The starting design is a 118-residue nanobody that sets all three CDR loops against an acidic surface of a septum formation family protein from Humibacillus xanthopallidus.

Target: MLYITVVDCSATHDAEVTLRALLTGTRKWPGDDAVDAAAEARCNAAFASYVGVPFEQSRLETDFYTTDRTGWSAGDRRLICLVYDPDNTSLTRSLRGSHL

Starting design: QVQLVESGGGLVQPGGSLRLSCAASGFTSSILIMNWYRQVPGQGLEWVTSITYSGSTKYADSVKGRFTVSRDNPKSTVSLQMNSLKPEDTGVYYCMAGRPFNTANPHWGQGTQVTVSS

Predicted structure:
């Protein structure tokens, strides 16, 4: 079960959700590295739309939560993409549109 | 399959310098945070330094000012320049690729020995 604590961006926070999505694939577990690669592709695209610049040109970073092998076998395909500032874990304003 | 291979370890006198390298292969993405850890005899595994894709760095207090981490994203390599080495820096140094929020799939190298001794 994927579990995260969500707060309003005006409250102190260390990451922001940029995308909630479903990964695609067959019932067969693709492997940790393959799932991570698929998630990264989706999250890099969401990053650009959310932040306003591509990941490769930003000082911000992306990360994600995905299901595991057990969840995949049970049909769970959830992906939650994140953006965070590696130099500031106590954000009090949104990173959306920041162009950072 | 992601692989990390460290190199550059060896024997050096106190006050000397070494440069470690970590070559990464098999990544389908290069956005992982790269870390150096060390196993010091008689102590547990100790985090040394981290560098993000964008180049943001952090250091353990014990190495600040003496060690410098850098990465070459096109070559998929990370380097650790170690200056002013002390006997306390002796240990096996490991490269690790990971993420700060999704910690489920870390990748570790095999380690390289650093010995600081007269």
């Amino acid at each position: 079960m994927l579990y995260i604590t969500v707060v309003d961006c005006s409250a102190t926070h260390d990451a922001e959700v940029t995308l909630r999505a479903l990964l695609t694939g067959t019932r067969k577990w693709p492997g940790d590295d393959a799932v991570d690669a698929a998630a990264e592709a989706r999250c890099n695209a969401a990053f650009a739309s959310y932040v306003g610049v591509p990941f490769e040109q930003s000082r911000l970073e992306t990360d994600f939560y995905t299901t595991d092998r057990t969840g995949w076998s049970a049909g769970d395909r959830r992906l939650i993409c994140l953006v965070y500032d590696p130099d500031n874990t106590s954000l009090t304003r949104s990173l959306r549109g920041s162009h950072l | 399959q992601v692989q990390l291979v460290e190199s550059g370890g060896g024997l050096v006198q106190p006050g000397g310098s070494l440069r470690l390298s970590c070559a990464a292969s098999g990544f389908t993405s290069s956005i992982l945070i790269m870390n150096w850890y060390r196993q010091v005899p008689g102590q547990g595994l100790e985090w040394v330094t981290s560098i993000t894709y964008s180049g943001s760095t952090k250091y353990a207090d014990s190495v600040k000012g003496r060690f410098t981490v850098s990465r070459d994203n096109p070559k998929s390599t990370v380097s650790l320049q170690m200056n002013s080495l002390k006997p306390e820096d002796t240990g096996v140094y490991y490269c690790m690729a990971g993420r700060p929020f999704n910690t489920a799939n870390p990748h570790w190298g095999q380690g390289t020995q650093v010995t600081v001794s007269s």

All structures and outcomes described here are model predictions, and none comes from an experiment. Numbering runs sequentially along each chain and follows no antibody scheme.

CDR1 lies against the target's helical Glu40 and Phe55, while CDR2 meets strand residue Glu61 and the loop bearing Pro86 and Asp87. CDR3 hydrogen-bonds along the target strand at Asp63 and Phe64, with its own Phe101 nestled among target residues including Tyr65, Leu82 and Tyr84. Each step makes replacements in the template, the best design so far.

## Step 1: Y53H

Y53H, in CDR2, ranks better and becomes the template. The tyrosine rests against target Phe55 and Glu56. Histidine keeps the Phe55 contact and hydrogen-bonds to Glu61 and the backbone of Phe55 and Ser58. Binder Thr52 and Ser54 give up their bonds to Glu61, but the compact polar ring seems to more than compensate.

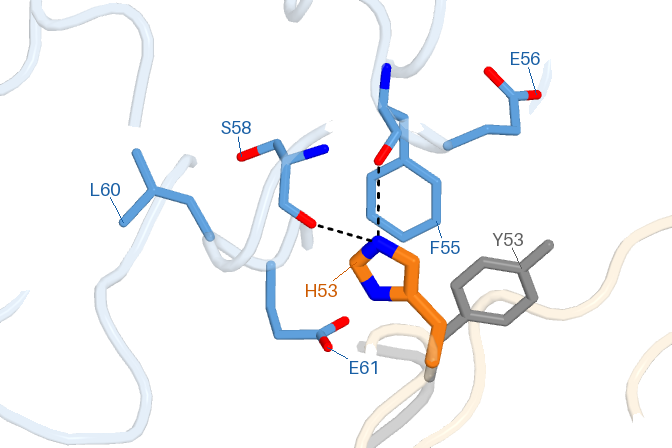
Y53H, with the old side chain in gray, the new in orange, and target Phe55, Ser58 and Glu61 in blue. The close-ups each come from a single predicted structure, whose polar contacts are dashed; some don't hold up in repeat predictions, and the text doesn't count them.

## Step 2: T52R

With T52R in CDR2, predicted binding is greatly reduced. Threonine sits against target Glu61 and Pro86, whereas arginine forms salt bridges with Glu40 and Glu61. The nanobody shifts, and its Ser29 and Ile31 lose their hold on Glu40, suggesting that the long side chain fits only at the expense of CDR1.

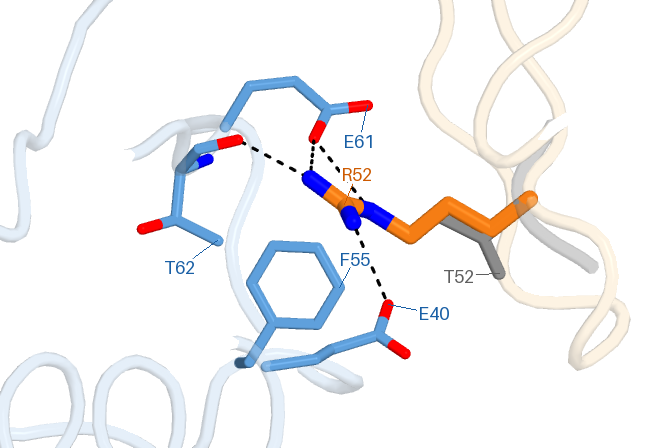
T52R near target Glu40, Phe55 and Glu61, with the old binder laid onto the new pose.

## Step 3: S54L and R99K

Pairing S54L in CDR2 with R99K in CDR3 ranks far worse. In the template, Ser54 touches target Arg59, and Arg99 forms a salt bridge with target Glu40 while lying across Asp63 and Phe64. The variant cannot be placed reliably, so its contacts offer no explanation.

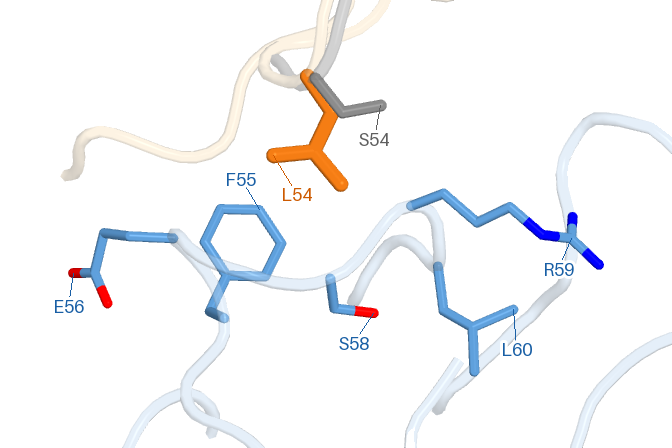
S54L near target Ser58, Arg59 and Leu60, with the variant laid onto the earlier pose.

## Step 4: S56R and R99K

S56R in CDR2, together with R99K, sharply reduces predicted binding. Ser56 hydrogen-bonds to target Asp87; arginine pairs with Asp85 and Asp87 but also approaches the target's positively charged Arg59. Binder Lys99 lacks the salt bridge to Glu40. Charge repulsion, the missing bridge or both may be responsible.

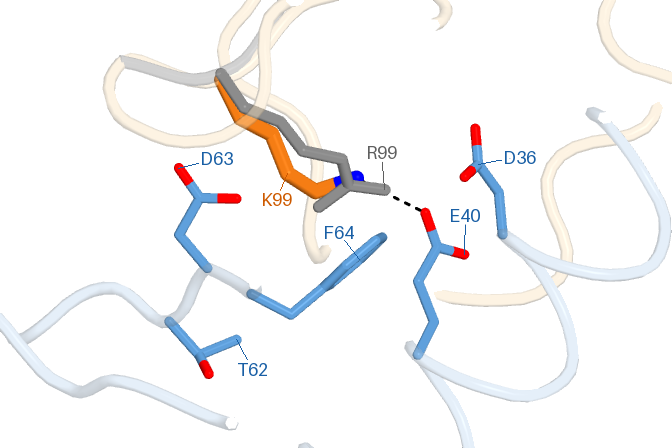
R99K with target Asp36, Glu40, Asp63 and Phe64.

## Step 5: T52W

The replacement T52W ranks worse. Tryptophan retains threonine's contacts with target Glu61 and Pro86 and adds a hydrogen bond to Tyr84, but the nanobody moves and its Ile31 leaves Glu40 and Phe55. As with arginine, bulk here appears to displace CDR1.

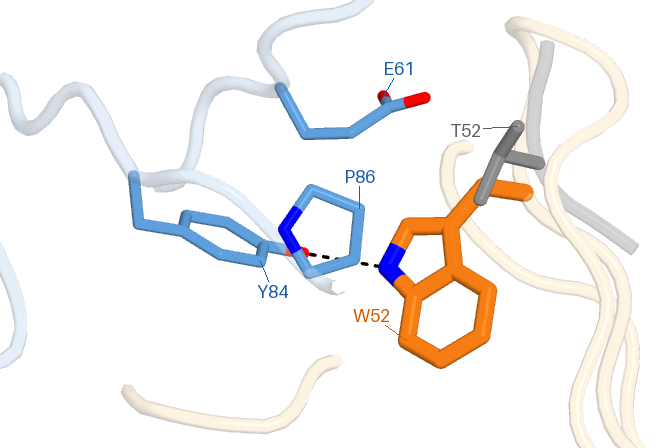
T52W beside target Glu61, Tyr84 and Pro86.

## Step 6: I31F and K58N

Predicted binding is essentially unchanged by I31F in CDR1 with K58N in CDR2, and the template stays. Isoleucine touches target Glu40 and Phe55, and phenylalanine extends this to Cys43, Asn44, Thr62 and Phe64. Binder Lys58 hydrogen-bonds to the backbone of target Pro86, which asparagine only grazes. A gain and a loss may cancel, or both may be small.

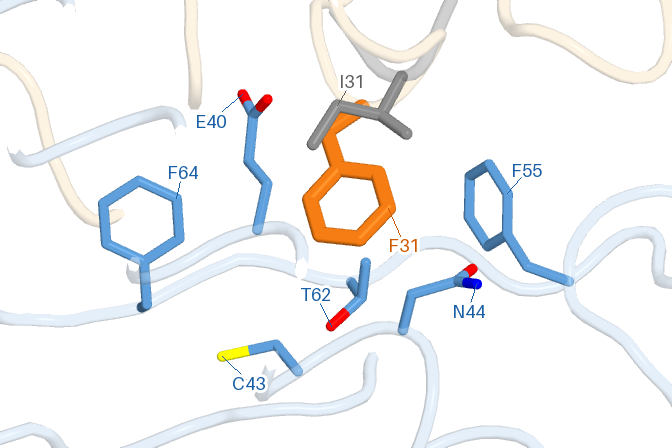
I31F among target Glu40, Cys43, Asn44, Phe55, Thr62 and Phe64.

## Step 7: I31F and P100R

Combining I31F with P100R in CDR3 improves predicted binding, and both enter the template. Phe31 adds target Asn44 and Thr62 to isoleucine's contacts. Arg100 stays against target Tyr84, gains a salt bridge with loop residue Asp14, and hydrogen-bonds to Asp63 through its backbone, which unlike proline's has an amide hydrogen. Fuller packing and the new polar contacts could both help, but their effects are not separated.

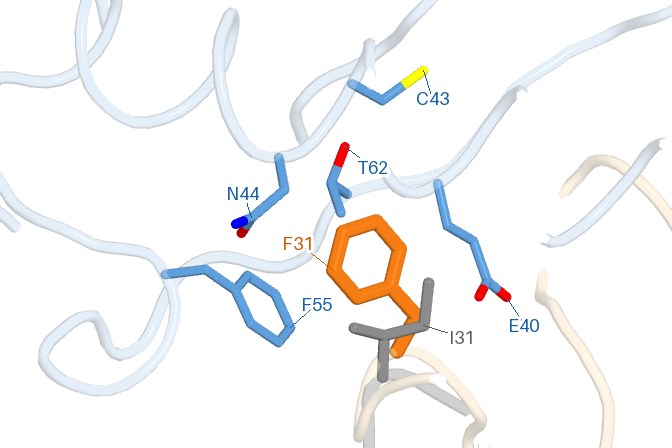
I31F with target Glu40, Asn44, Phe55 and Thr62.

## Step 8: S56P and N105R

The variant carrying S56P and the CDR3 replacement N105R ranks worse. Proline loses serine's hydrogen bond to target Asp87. Arg105 trades asparagine's hydrogen bonds to helical Asp33 and Asp36 for a salt bridge with Asp36, while binder Arg99 loses its own bridge to that target residue. The arginines may compete, though either replacement could account for the decline.

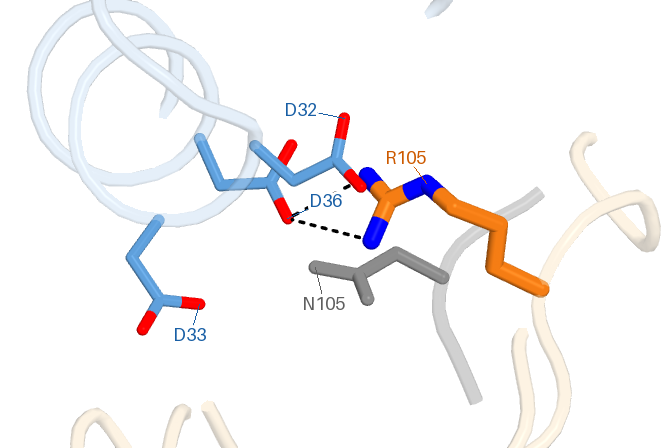
N105R facing target Asp32, Asp33 and Asp36.

## Step 9: T52K and R100W

T52K with R100W ranks far worse. In the template, Thr52 contacts target Glu61 and Pro86, and Arg100 pairs with target Asp14. No dependable pose emerges for the variant, so crowding at position 52 and the loss of charge at position 100 remain conjectures.

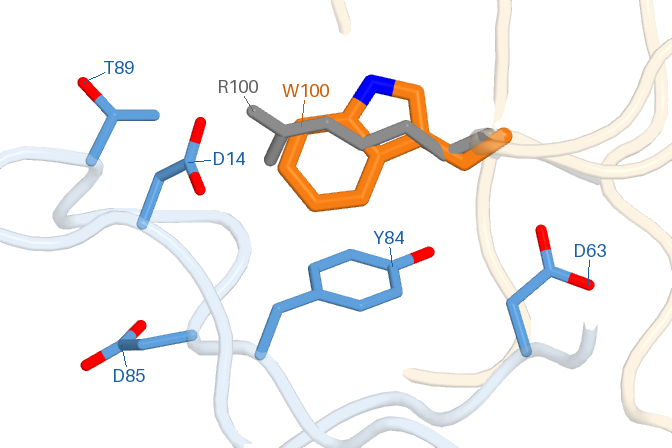
R100W with target Asp14, Asp63 and Tyr84.

## Step 10: H53Y and R100F

Predicted binding is much reduced when H53Y accompanies R100F. Tyrosine returns to target Phe55 and Glu56 without histidine's hydrogen bonds. Phe100 preserves the contacts with target Asp63 and Tyr84 but cannot form the salt bridge to Asp14. Step 1 suggests that the reversion is costly, and the lost charge may add to it.

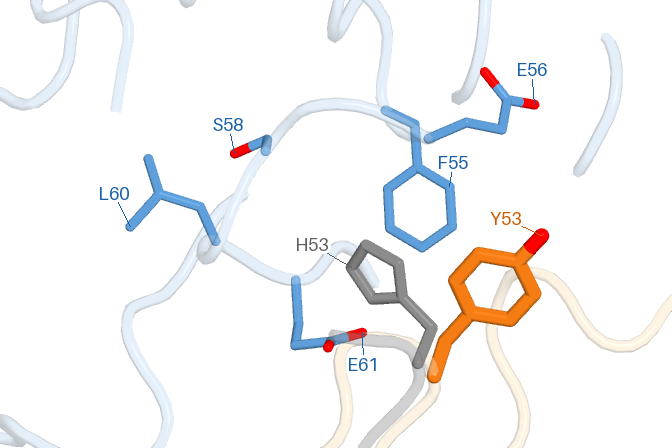
H53Y near target Phe55, Glu56, Ser58 and Glu61.

## Step 11: F31R

F31R ranks about level with the template and is not kept. Arginine remains against target Phe55, hydrogen-bonds to Asn44 and forms a salt bridge with Glu56, but gives up the ring's contacts with Glu40 and Thr62. Polar interactions apparently substitute for packing here.

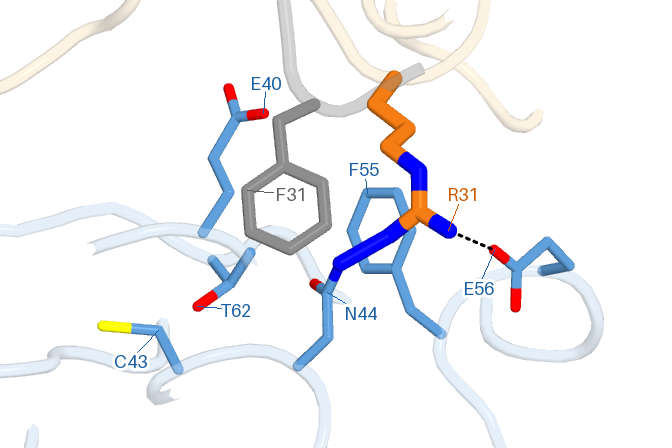
F31R among target Glu40, Asn44, Phe55 and Glu56.

## Step 12: S30Y

S30Y, in CDR1, leaves predicted binding about the same, so serine stays. It scarcely reaches target Phe55, whereas tyrosine lies against both Phe55 and Glu56. The contacts do not explain why the added surface brings no benefit.

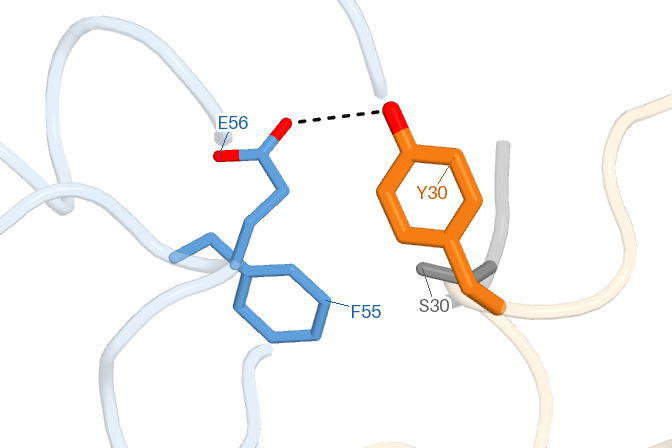
S30Y beside target Phe55 and Glu56.

## Step 13: S29D and S56A

Together, S29D in CDR1 and S56A reduce predicted binding. Position 29 has no lasting target contact in either the template or the variant, while Ala56 lacks the hydroxyl that bonds to target Asp87. That loss is a plausible cause, although extra negative charge facing an acidic target may also matter.

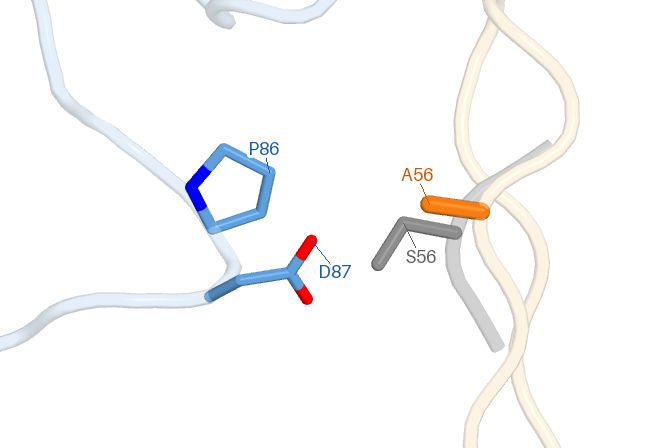
S56A next to target Pro86 and Asp87.

## Step 14: R99K

On its own, R99K ranks worse. Arginine forms salt bridges with target Asp36 and Glu40, whereas lysine keeps only that to Asp36 while still lying over Asp63 and Phe64. The longer, broader arginine side chain probably reaches Glu40 more readily.

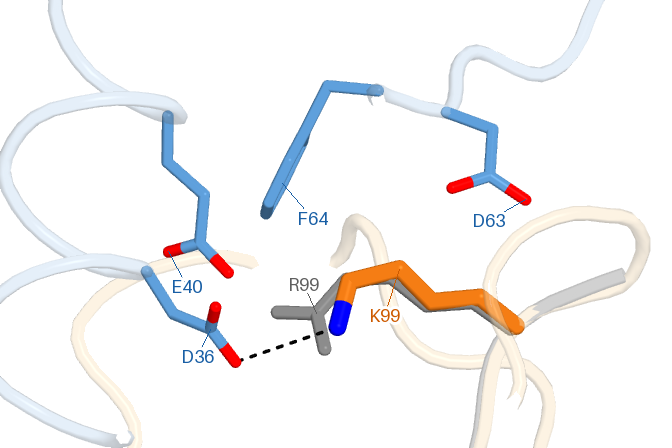
R99K near target Asp36, Glu40, Asp63 and Phe64.

## Step 15: L32R

The CDR1 replacement L32R ranks better and is carried forward. Leucine makes no persistent target contact, but arginine forms a salt bridge with Asp36 on the acidic helix. Binder Phe31 loses touch with target Thr62, a cost that the new charge pair seems to outweigh.

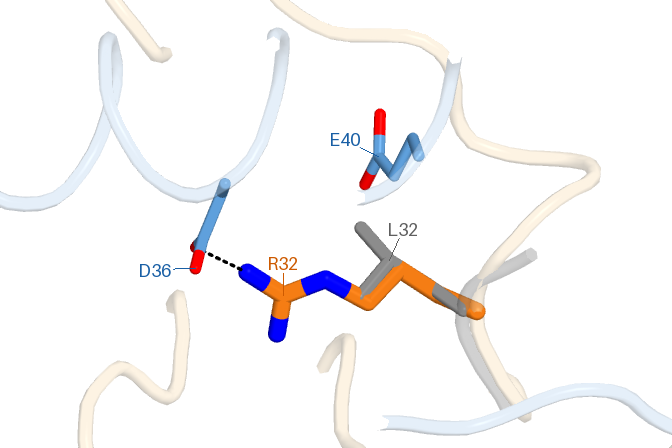
L32R facing target Asp36 and Glu40.

## Step 16: R99N

Predicted binding is reduced by R99N. Asparagine hydrogen-bonds to target Asp63 but loses arginine's salt bridge with Glu40 and its contact with Phe64. Binder Thr28 and Ser29 now hydrogen-bond to Glu40, apparently without making up for the bridge, which lysine also loses.

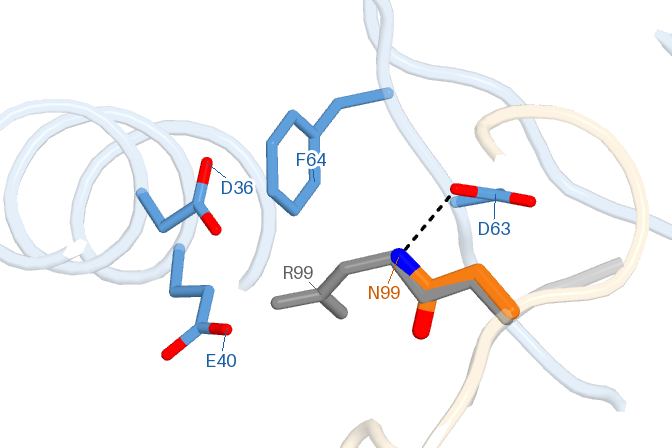
R99N with target Asp36, Glu40, Asp63 and Phe64.

## The final design and what the target favors

The best design carries I31F, L32R, Y53H and P100R. It ranks far better than the start, and its interface is predicted with confidence.

Final design: QVQLVESGGGLVQPGGSLRLSCAASGFTSSFRIMNWYRQVPGQGLEWVTSITHSGSTKYADSVKGRFTVSRDNPKSTVSLQMNSLKPEDTGVYYCMAGRRFNTANPHWGQGTQVTVSS

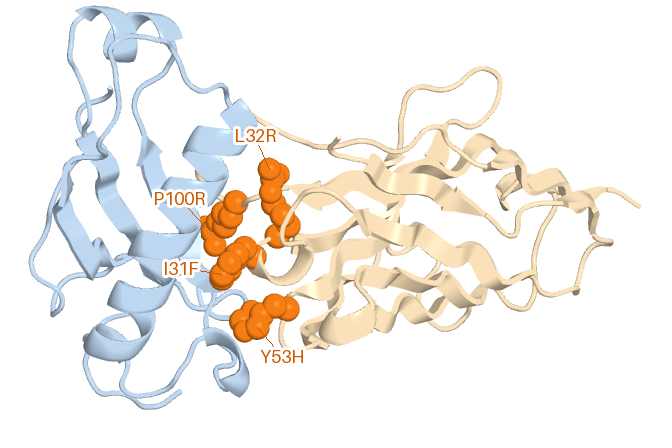
The final complex, with the target in pale blue, the binder in pale orange and the side chains of I31F, L32R, Y53H and P100R as orange spheres.

The predictions favor arginines that reach the target's carboxylates from the existing pose: binder Arg32 to Asp36, Arg99 to Glu40 and Arg100 to Asp14. Single replacements support the first two, while the third is tested only in combination. They also favor histidine over tyrosine at binder position 53, where it hydrogen-bonds to Glu61 and the nearby target backbone. Position 31 accommodates either phenylalanine or arginine against target Phe55. Binder Phe101, with its broad aromatic packing, and Asn102, with its hydrogen bonds along the strand, appear to anchor CDR3, although neither is varied.

The predictions disfavor large side chains in place of binder Thr52, and lysine or asparagine in place of Arg99. More tentatively, since the evidence comes from paired replacements, they favor keeping the small hydrogen-bonding residues Ser56 and Asn105. Added contact or positive charge is not sufficient in itself, and on this acidic surface it seems to help only where it preserves the pose and does not crowd another positive group.